# A nanobody against a VapC family toxin

A protein surface that mixes helices with loops poses two chemical problems: nonpolar side chains need cover from water, and any polar group buried along with them needs a hydrogen-bond partner. Here that surface belonged to a type II toxin-antitoxin system VapC family toxin from a Deltaproteobacteria bacterium, and the binder was a nanobody. All structures and binding effects described were predicted by computer, not measured in a laboratory.

Target sequence: MVVLDTCAWLWMCSESTKLSRAAREAITREQRHDGLVVSIISAWEIAKLVQKAKLSFSIPCSEWIEGAVRADGVTMHPLTPEICVESTELPGVFHGDPADQLIVATARLLGAPVVTGDRKIRDYAHVATLW

Starting nanobody: QVQLVESGGGLVQAGGSLRLSCTASGRTFGNLGFAWFRQAPGKERDRVSAISGGLSLPWYHDSVKGRFTISRDNAKNTVYLQMNSLKPEDTAVYYCAAHEVGRTDSGTGYQYWGQGTQVTVSS

The two are predicted to dock like this:
Amino acid sequence: MVVLDTCAWLWMCSESTKLSRAAREAITREQRHDGLVVSIISAWEIAKLVQKAKLSFSIPCSEWIEGAVRADGVTMHPLTPEICVESTELPGVFHGDPADQLIVATARLLGAPVVTGDRKIRDYAHVATLW
Amino acid sequence: QVQLVESGGGLVQAGGSLRLSCTASGRTFGNLGFAWFRQAPGKERDRVSAISGGLSLPWYHDSVKGRFTISRDNAKNTVYLQMNSLKPEDTAVYYCAAHEVGRTDSGTGYQYWGQGTQVTVSS
Repeated sequence: MVVLDTCAWLWMCSESTKLSRAAREAITREQRHDGLVVSIISAWEIAKLVQKAKLSFSIPCSEWIEGAVRADGVTMHPLTPEICVESTELPGVFHGDPADQLIVATARLLGAPVVTGDRKIRDYAHVATLW
Repeated sequence: QVQLVESGGGLVQAGGSLRLSCTASGRTFGNLGFAWFRQAPGKERDRVSAISGGLSLPWYHDSVKGRFTISRDNAKNTVYLQMNSLKPEDTAVYYCAAHEVGRTDSGTGYQYWGQGTQVTVSS
């Protein structure tokens, strides 16, 4: 089981060469066991990037998100009250934005690593990462 | 650079079928998204159908949903538009366009365009 951050999920669904080899191998391995977890906050992050014209797709954003949540091996994880509280009580110092905090909290409560290229998440001592 | 070449246009009677093809060259095909646009004389260019890179998620404009099917063959670097139950209002020049996910440097969202192929549907 792994948690994909927003960019890792995006790159997986787009067959992007921006995924690292280790991330690609972990994703392929976990797909066989339905072991890819994506926070629902990542769908919101993608929608915001499209709204801000920082990201675009060949199909409408809503259609892309509806398909991407059904990608092979992916389970969307809700923002539970426990995750919301944990995201504000992360141990140590974490420099990530609120969406990163929710993703890290999700991974911590699941006991799973985060697949991420984000330096702020990779440098955080209290969650395992893959990249 | 990606170069797009459309084929398969022509004249067909109403109720007939055509299959358009769009062959891409120059880049890795599988991570490109594609769309078919059409433009009738005196009209704006409209997006008819699209298919995402990677997952190959299809989309259809309501005016063609159920009649047209978009697909891709990554081994042949080709995108298809199967057009069934054609109507006179489907008469237009059809354009293939390609998009790399994350690119925002084009006003249309599509960075590469074909020359177009004429489709004419007679009564």

Residues are numbered sequentially along each chain, not by an antibody scheme. Each round modified the best design so far and was judged against it.

Round 1. The binder received asparagine in place of Gly30 (CDR1) and serine in place of Thr104 (CDR3). The glycine had grazed target Glu15, and the threonine had rested on target Ala53, Lys54 and Leu55. This design was predicted to bind better, and both substitutions were kept. Asn30 made only slight contact, while Ser104 hydrogen-bonded to the backbone of target Ala53, a plausible but unisolated source of the gain.

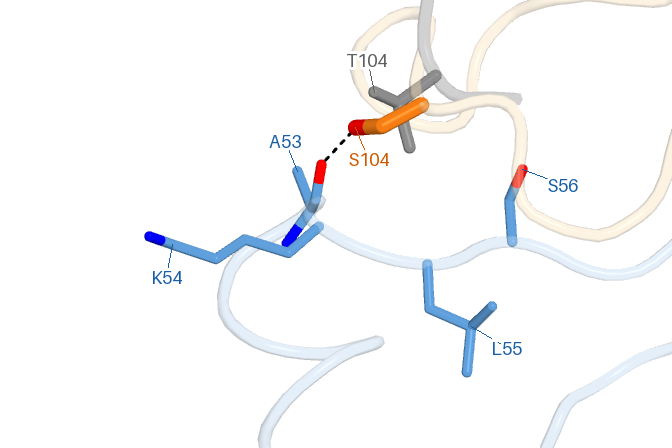
Serine in place of Thr104 beside target Ala53 to Ser56, with the old side chain gray, the new one orange and the target's residues blue. Each close-up shows one of several predicted models, with close polar atoms joined by dashes; the description keeps to bonds found in a majority of the models.

Round 2. CDR1 took aspartate in place of Gly33 and tryptophan in place of Phe34, both of which had skimmed target Ser58. A large predicted loss followed. Both new residues hydrogen-bonded to Ser58, but binder Ile51 lost its own bond there. Crowding, or the cost of partly burying a carboxylate, may have outweighed the new bonds.

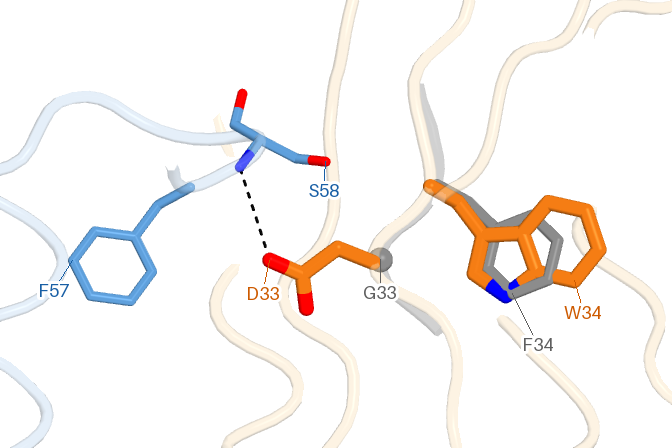
Aspartate in place of Gly33 and tryptophan in place of Phe34, with target Phe57 and Ser58.

Round 3. CDR2 was given glycine in place of Ala50 and phenylalanine in place of Leu55. The alanine had lightly touched target Ser58 and Ile59; the leucine had packed against target Cys13, Ala68 and Ala71 and shared a backbone hydrogen bond with Cys13. The variant was predicted to bind far worse, with no reliable placement on the toxin. The ring may not have fitted the leucine's niche, or glycine may have loosened the loop.

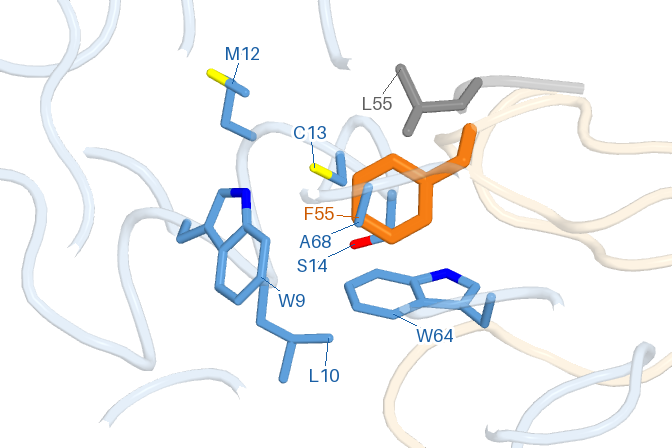
Phenylalanine in place of binder Leu55, overlaid on the earlier pose near target Cys13, Trp64 and Ala68.

Round 4. Methionine in place of Ser52 (CDR2) was paired with serine in place of Val101 (CDR3). Ser52 had lain against target Ile59, and Val101 against target Ser14 and Phe57. The pair was expected to reduce affinity sharply, and the binding geometry became uncertain. Methionine may have been too long, while serine offered little nonpolar cover for Phe57.

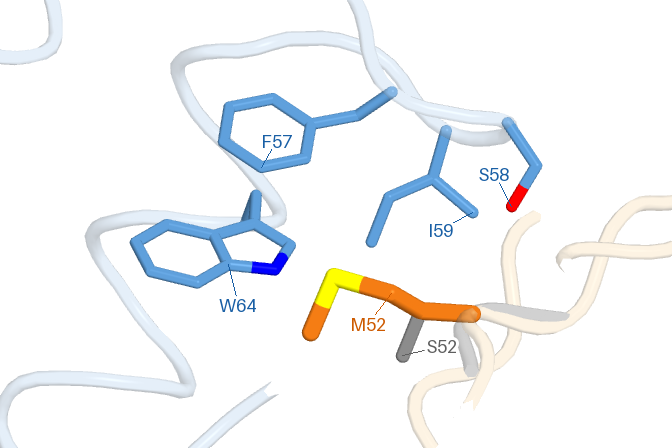
Methionine in place of Ser52, overlaid on the earlier pose with target Phe57, Ser58, Ile59 and Trp64.

Round 5. The binder took serine in place of Asn31 (CDR1) and glycine in place of His99 (CDR3). Asn31 had brushed target Ser14 and Glu15; His99 had hydrogen-bonded to target Ser56 and packed along Ser56 to Ser58. Predicted binding was essentially unchanged, and the variant was set aside. Ser31 remained peripheral and Gly99 had no consistent contact, suggesting that the histidine's bonds had brought little net benefit.

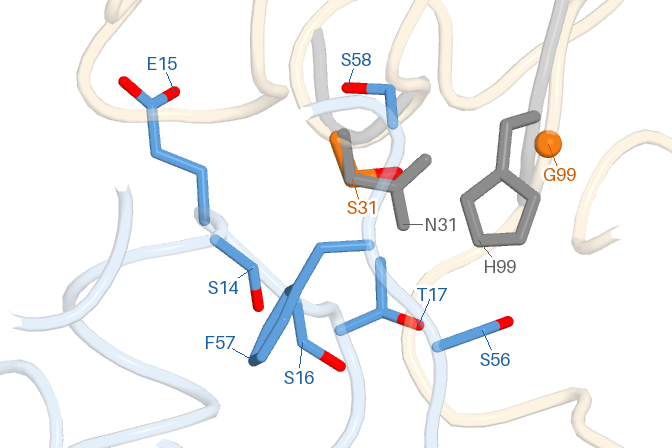
Glycine in place of His99 and serine in place of Asn31, with target Ser14 to Thr17 and Ser56 to Ser58.

Round 6. Next came phenylalanine in place of Trp59 (CDR2) and alanine in place of Val101. The tryptophan had covered target Ile59, Pro60 and Glu63, and the valine target Ser14 and Phe57. The predicted loss was large, and no dependable complex emerged. Both substitutions removed nonpolar surface, which probably weakened the packing, though their shares could not be separated.

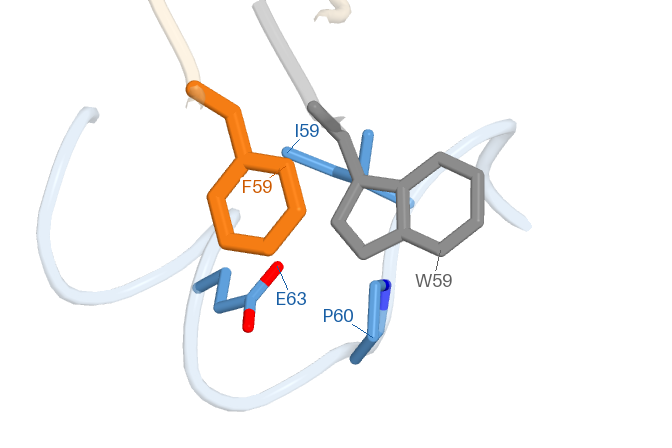
Phenylalanine in place of Trp59, with target Ile59, Pro60 and Glu63.

Round 7. This variant carried tyrosine in place of Ile51 (CDR2) and valine in place of Gly102 (CDR3). The backbone of Ile51 had hydrogen-bonded to target Ser58, and Gly102 had grazed target Lys54 to Ser56. It was predicted to bind much worse and could not be placed with confidence. The bulky tyrosine may have disturbed the backbone bond, but the valine could also have contributed.

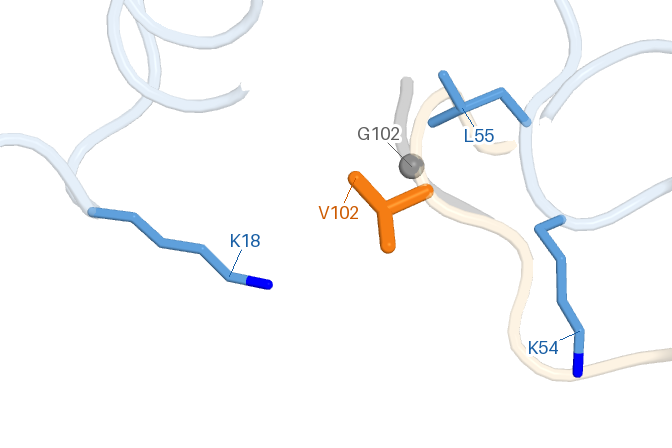
Valine in place of Gly102, with target Lys18, Lys54 and Leu55.

Round 8. CDR2 received leucine in place of Gly53 and methionine in place of Gly54, two glycines that had lightly touched the target around Cys13 and Ser14. Predicted affinity fell steeply, leaving the binding mode unresolved. The loop may have needed glycine's small size or backbone freedom to approach this helix end.

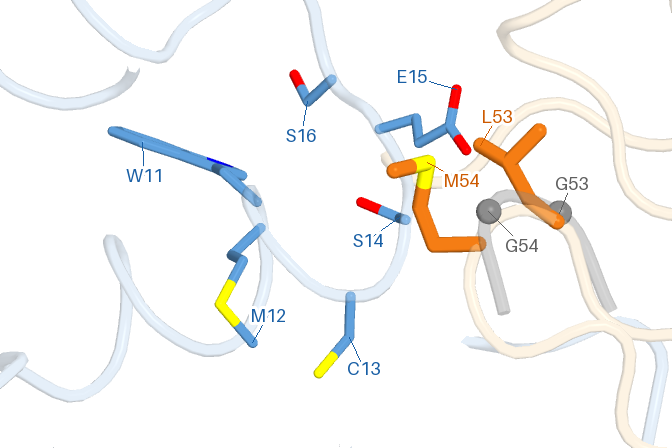
Leucine in place of Gly53 and methionine in place of Gly54, overlaid on the earlier pose with target Trp11 to Ser16.

Round 9. Glutamine in place of Leu57 (CDR2) accompanied isoleucine in place of Gly102. The leucine had packed against target Ile59, Trp64 and Gly67, while the glycine had skirted target Lys54 to Ser56. The result was a large predicted loss. Gln57 still touched Ile59 and bonded to the backbone of target Glu63, Ile102 reached target Leu10 and Trp11, and binder His99 exchanged its bonds to target Ser56 for one to Ser58. A polar amide on a nonpolar patch, or a shifted CDR3, could explain the loss.

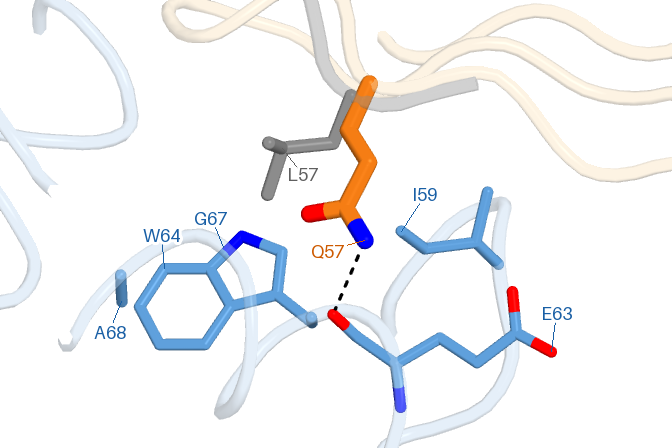
Glutamine in place of Leu57, with target Ile59, Glu63, Trp64, Gly67 and Ala68.

Round 10. CDR2 took lysine in place of Gly53 and proline in place of Leu55. The glycine had brushed target Cys13, Ser14 and Ser58; the leucine had packed and made its backbone bond at Cys13. These substitutions were expected to reduce affinity greatly, and no credible arrangement was found. Proline lacks a backbone NH and constrains a loop, while lysine may have been too large.

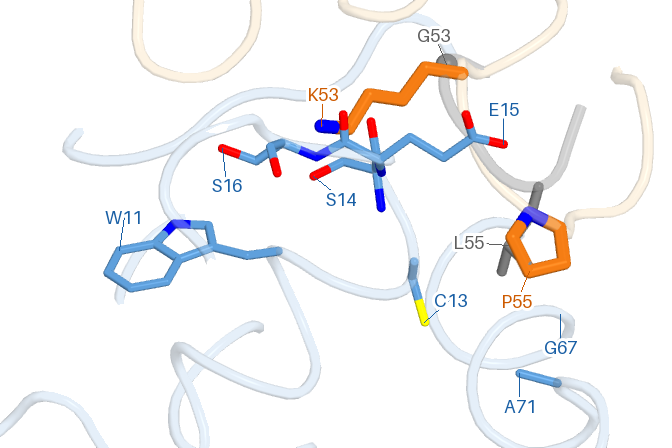
Lysine in place of Gly53 and proline in place of binder Leu55, overlaid on the earlier pose near target Cys13, Ser14 and Ala71.

Round 11. CDR3 was given threonine in place of Gly102 and isoleucine in place of Arg103. The glycine had barely met the target, and the arginine had bonded to target Ser56 through its backbone. The pair was expected to enhance affinity and was carried forward. Thr102 touched only lightly, but Ile103 packed against target Leu10, Trp11 and Leu49, and binder Val101 now reached Leu10 too. Covering this hydrophobic cluster was the likeliest reason, although neither substitution was tested alone.

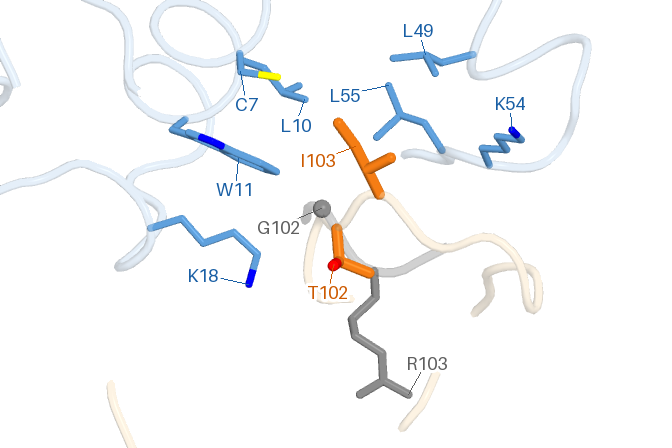
Threonine in place of Gly102 and isoleucine in place of Arg103, with the old binder overlaid on the new pose near target Leu10, Trp11 and Leu49.

Round 12. The binder received valine in place of Ile51 and valine in place of Leu57. Ile51 had bonded to target Ser58, and Leu57 had contacted target Ile59, Trp64 and Gly67. No appreciable change in binding was predicted, so neither was kept. Val51 preserved the backbone bond and Val57 packed only on Ile59, suggesting that the leucine's longer reach was dispensable.

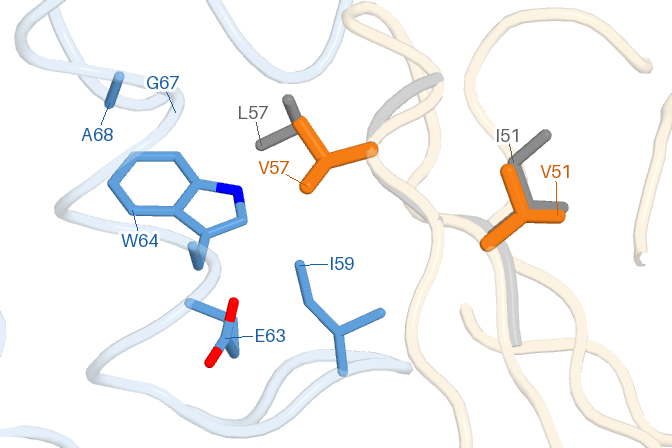
Valine in place of both Ile51 and Leu57, with target Ile59, Glu63, Trp64, Gly67 and Ala68.

Round 13. Serine in place of Asn31 returned, now with leucine in place of His99. Asn31 had rested on target Glu15; His99 had bonded to target Ser56 and packed against Phe57. A predicted gain made this the best design so far. Ser31 touched only lightly, Leu99 packed on Ser56 and Phe57, and binder Ala50 gained packing on target Ile59. Since Ser31 had brought no gain alongside glycine in round 5, leucine was the likelier cause, perhaps covering Phe57 without the cost of burying polar atoms.

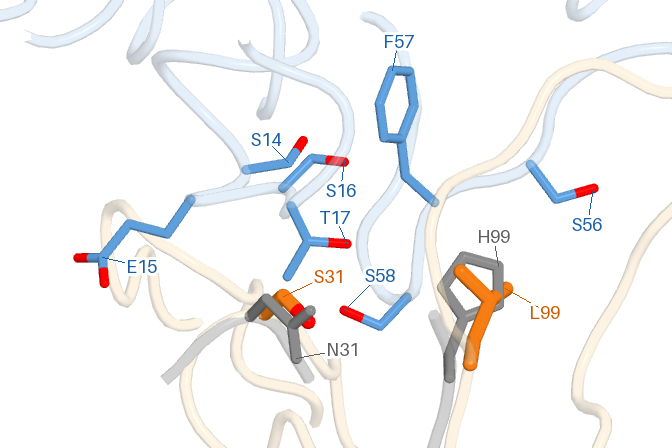
Leucine in place of His99 and serine in place of Asn31, with target Ser14 to Thr17 and Ser56 to Ser58.

Round 14. CDR1 took leucine in place of Gly33 and leucine in place of Phe34, both marginal contacts of target Ser58. The design was predicted to bind far worse, and its position on the toxin was uncertain. As in round 2, position 33 may have lacked room, or the nanobody may have needed Phe34 for its own packing.

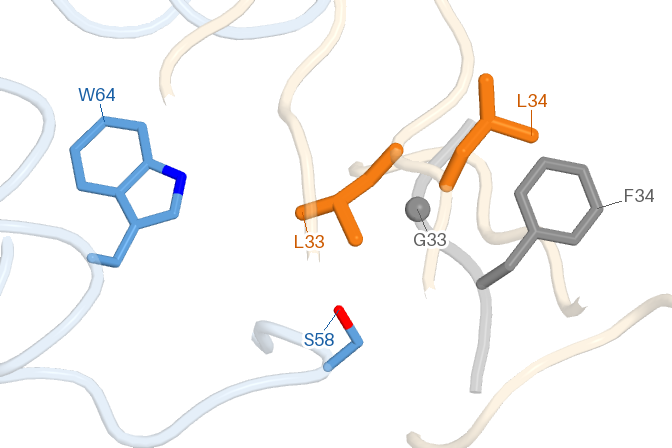
Leucine in place of both Gly33 and Phe34, with target Ser58 and Trp64.

Round 15. Threonine in place of Ser52 was combined with leucine in place of Ile103. The serine had touched target Ile59, and the isoleucine target Leu10, Trp11 and Leu49. Predicted affinity stayed about level, and the variant was not adopted. Thr52 kept the Ile59 contact, while Leu103 packed on target Trp11 and Leu55. The cluster apparently accepted either aliphatic shape.

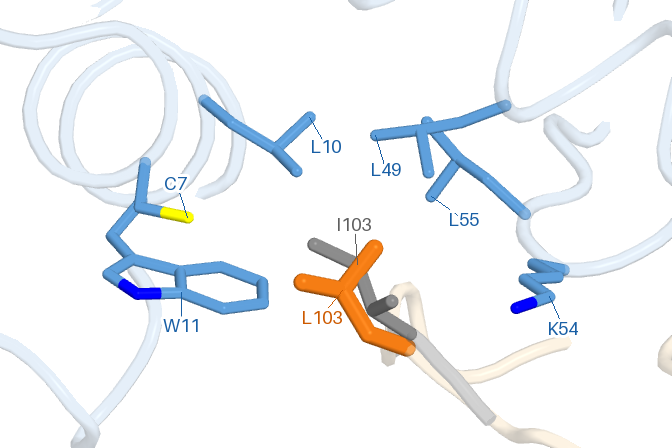
Leucine in place of Ile103, with target Leu10, Trp11, Leu49 and Leu55.

Round 16. The binder took lysine in place of Ser52 and threonine in place of Ser104. Ser52 had lain against target Ile59, and Ser104 had shared a backbone hydrogen bond with target Lys54. This variant was predicted to bind worse. Thr104 kept that bond. Lys52 packed on target Ile59 and Trp64 and bonded to the backbone of target Cys13, but binder Leu55 lost its hold on Cys13 and Ala68. The long lysine seems to have displaced a useful neighbor.

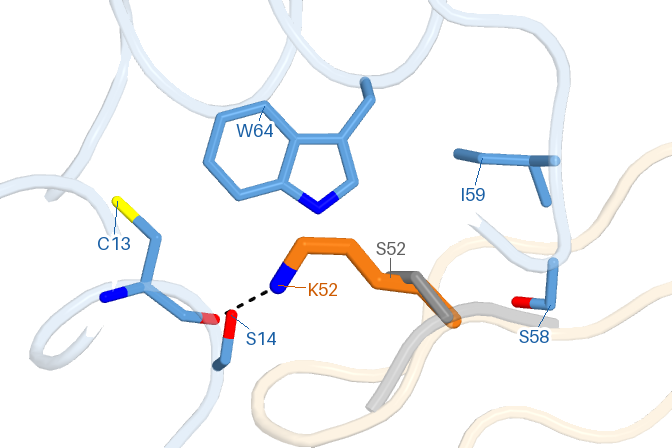
Lysine in place of Ser52, with target Cys13, Ser14, Ser58, Ile59 and Trp64.

The best design overall came from round 13 and carried Asn30, Ser31, Leu99, Thr102, Ile103 and Ser104. It had a confidently modelled interface and was predicted to bind far better than the starting nanobody.

Final nanobody: QVQLVESGGGLVQAGGSLRLSCTASGRTFNSLGFAWFRQAPGKERDRVSAISGGLSLPWYHDSVKGRFTISRDNAKNTVYLQMNSLKPEDTAVYYCAALEVTISDSGTGYQYWGQGTQVTVSS

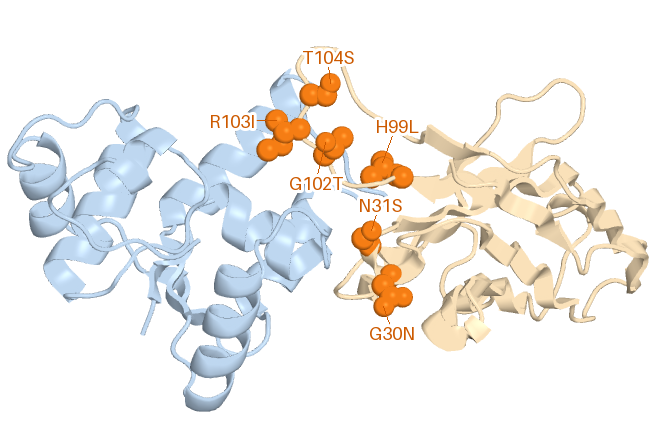
The whole final complex, with the target pale blue, the binder pale orange and the side chains that differ from the start as orange spheres.

For this target, the predictions favor aliphatic side chains at binder positions 99, 101 and 103, covering target Phe57, Leu10, Trp11 and Leu49. In CDR2 they favor keeping Leu55 against target Cys13 and Ala68, Trp59 over target Ile59 and Pro60, leucine or valine at 57, and a small serine or threonine at 52.

Polar contacts in the final model ran along the target's loop. Binder Arg47, Ile51 and Tyr110 bonded to Ser58, and binder Thr108 to Ser56. Target Lys54 made a backbone bond with binder Ser104 and a salt bridge with binder Asp105.

With the caveat that every substitution came in a pair, the predictions argue against enlarging binder Gly33, Gly53 or Gly54, replacing Phe34, putting long or bulky side chains at 51 or 52, and shrinking Val101. They favor snug nonpolar packing over extra hydrogen bonds that unsettle existing contacts.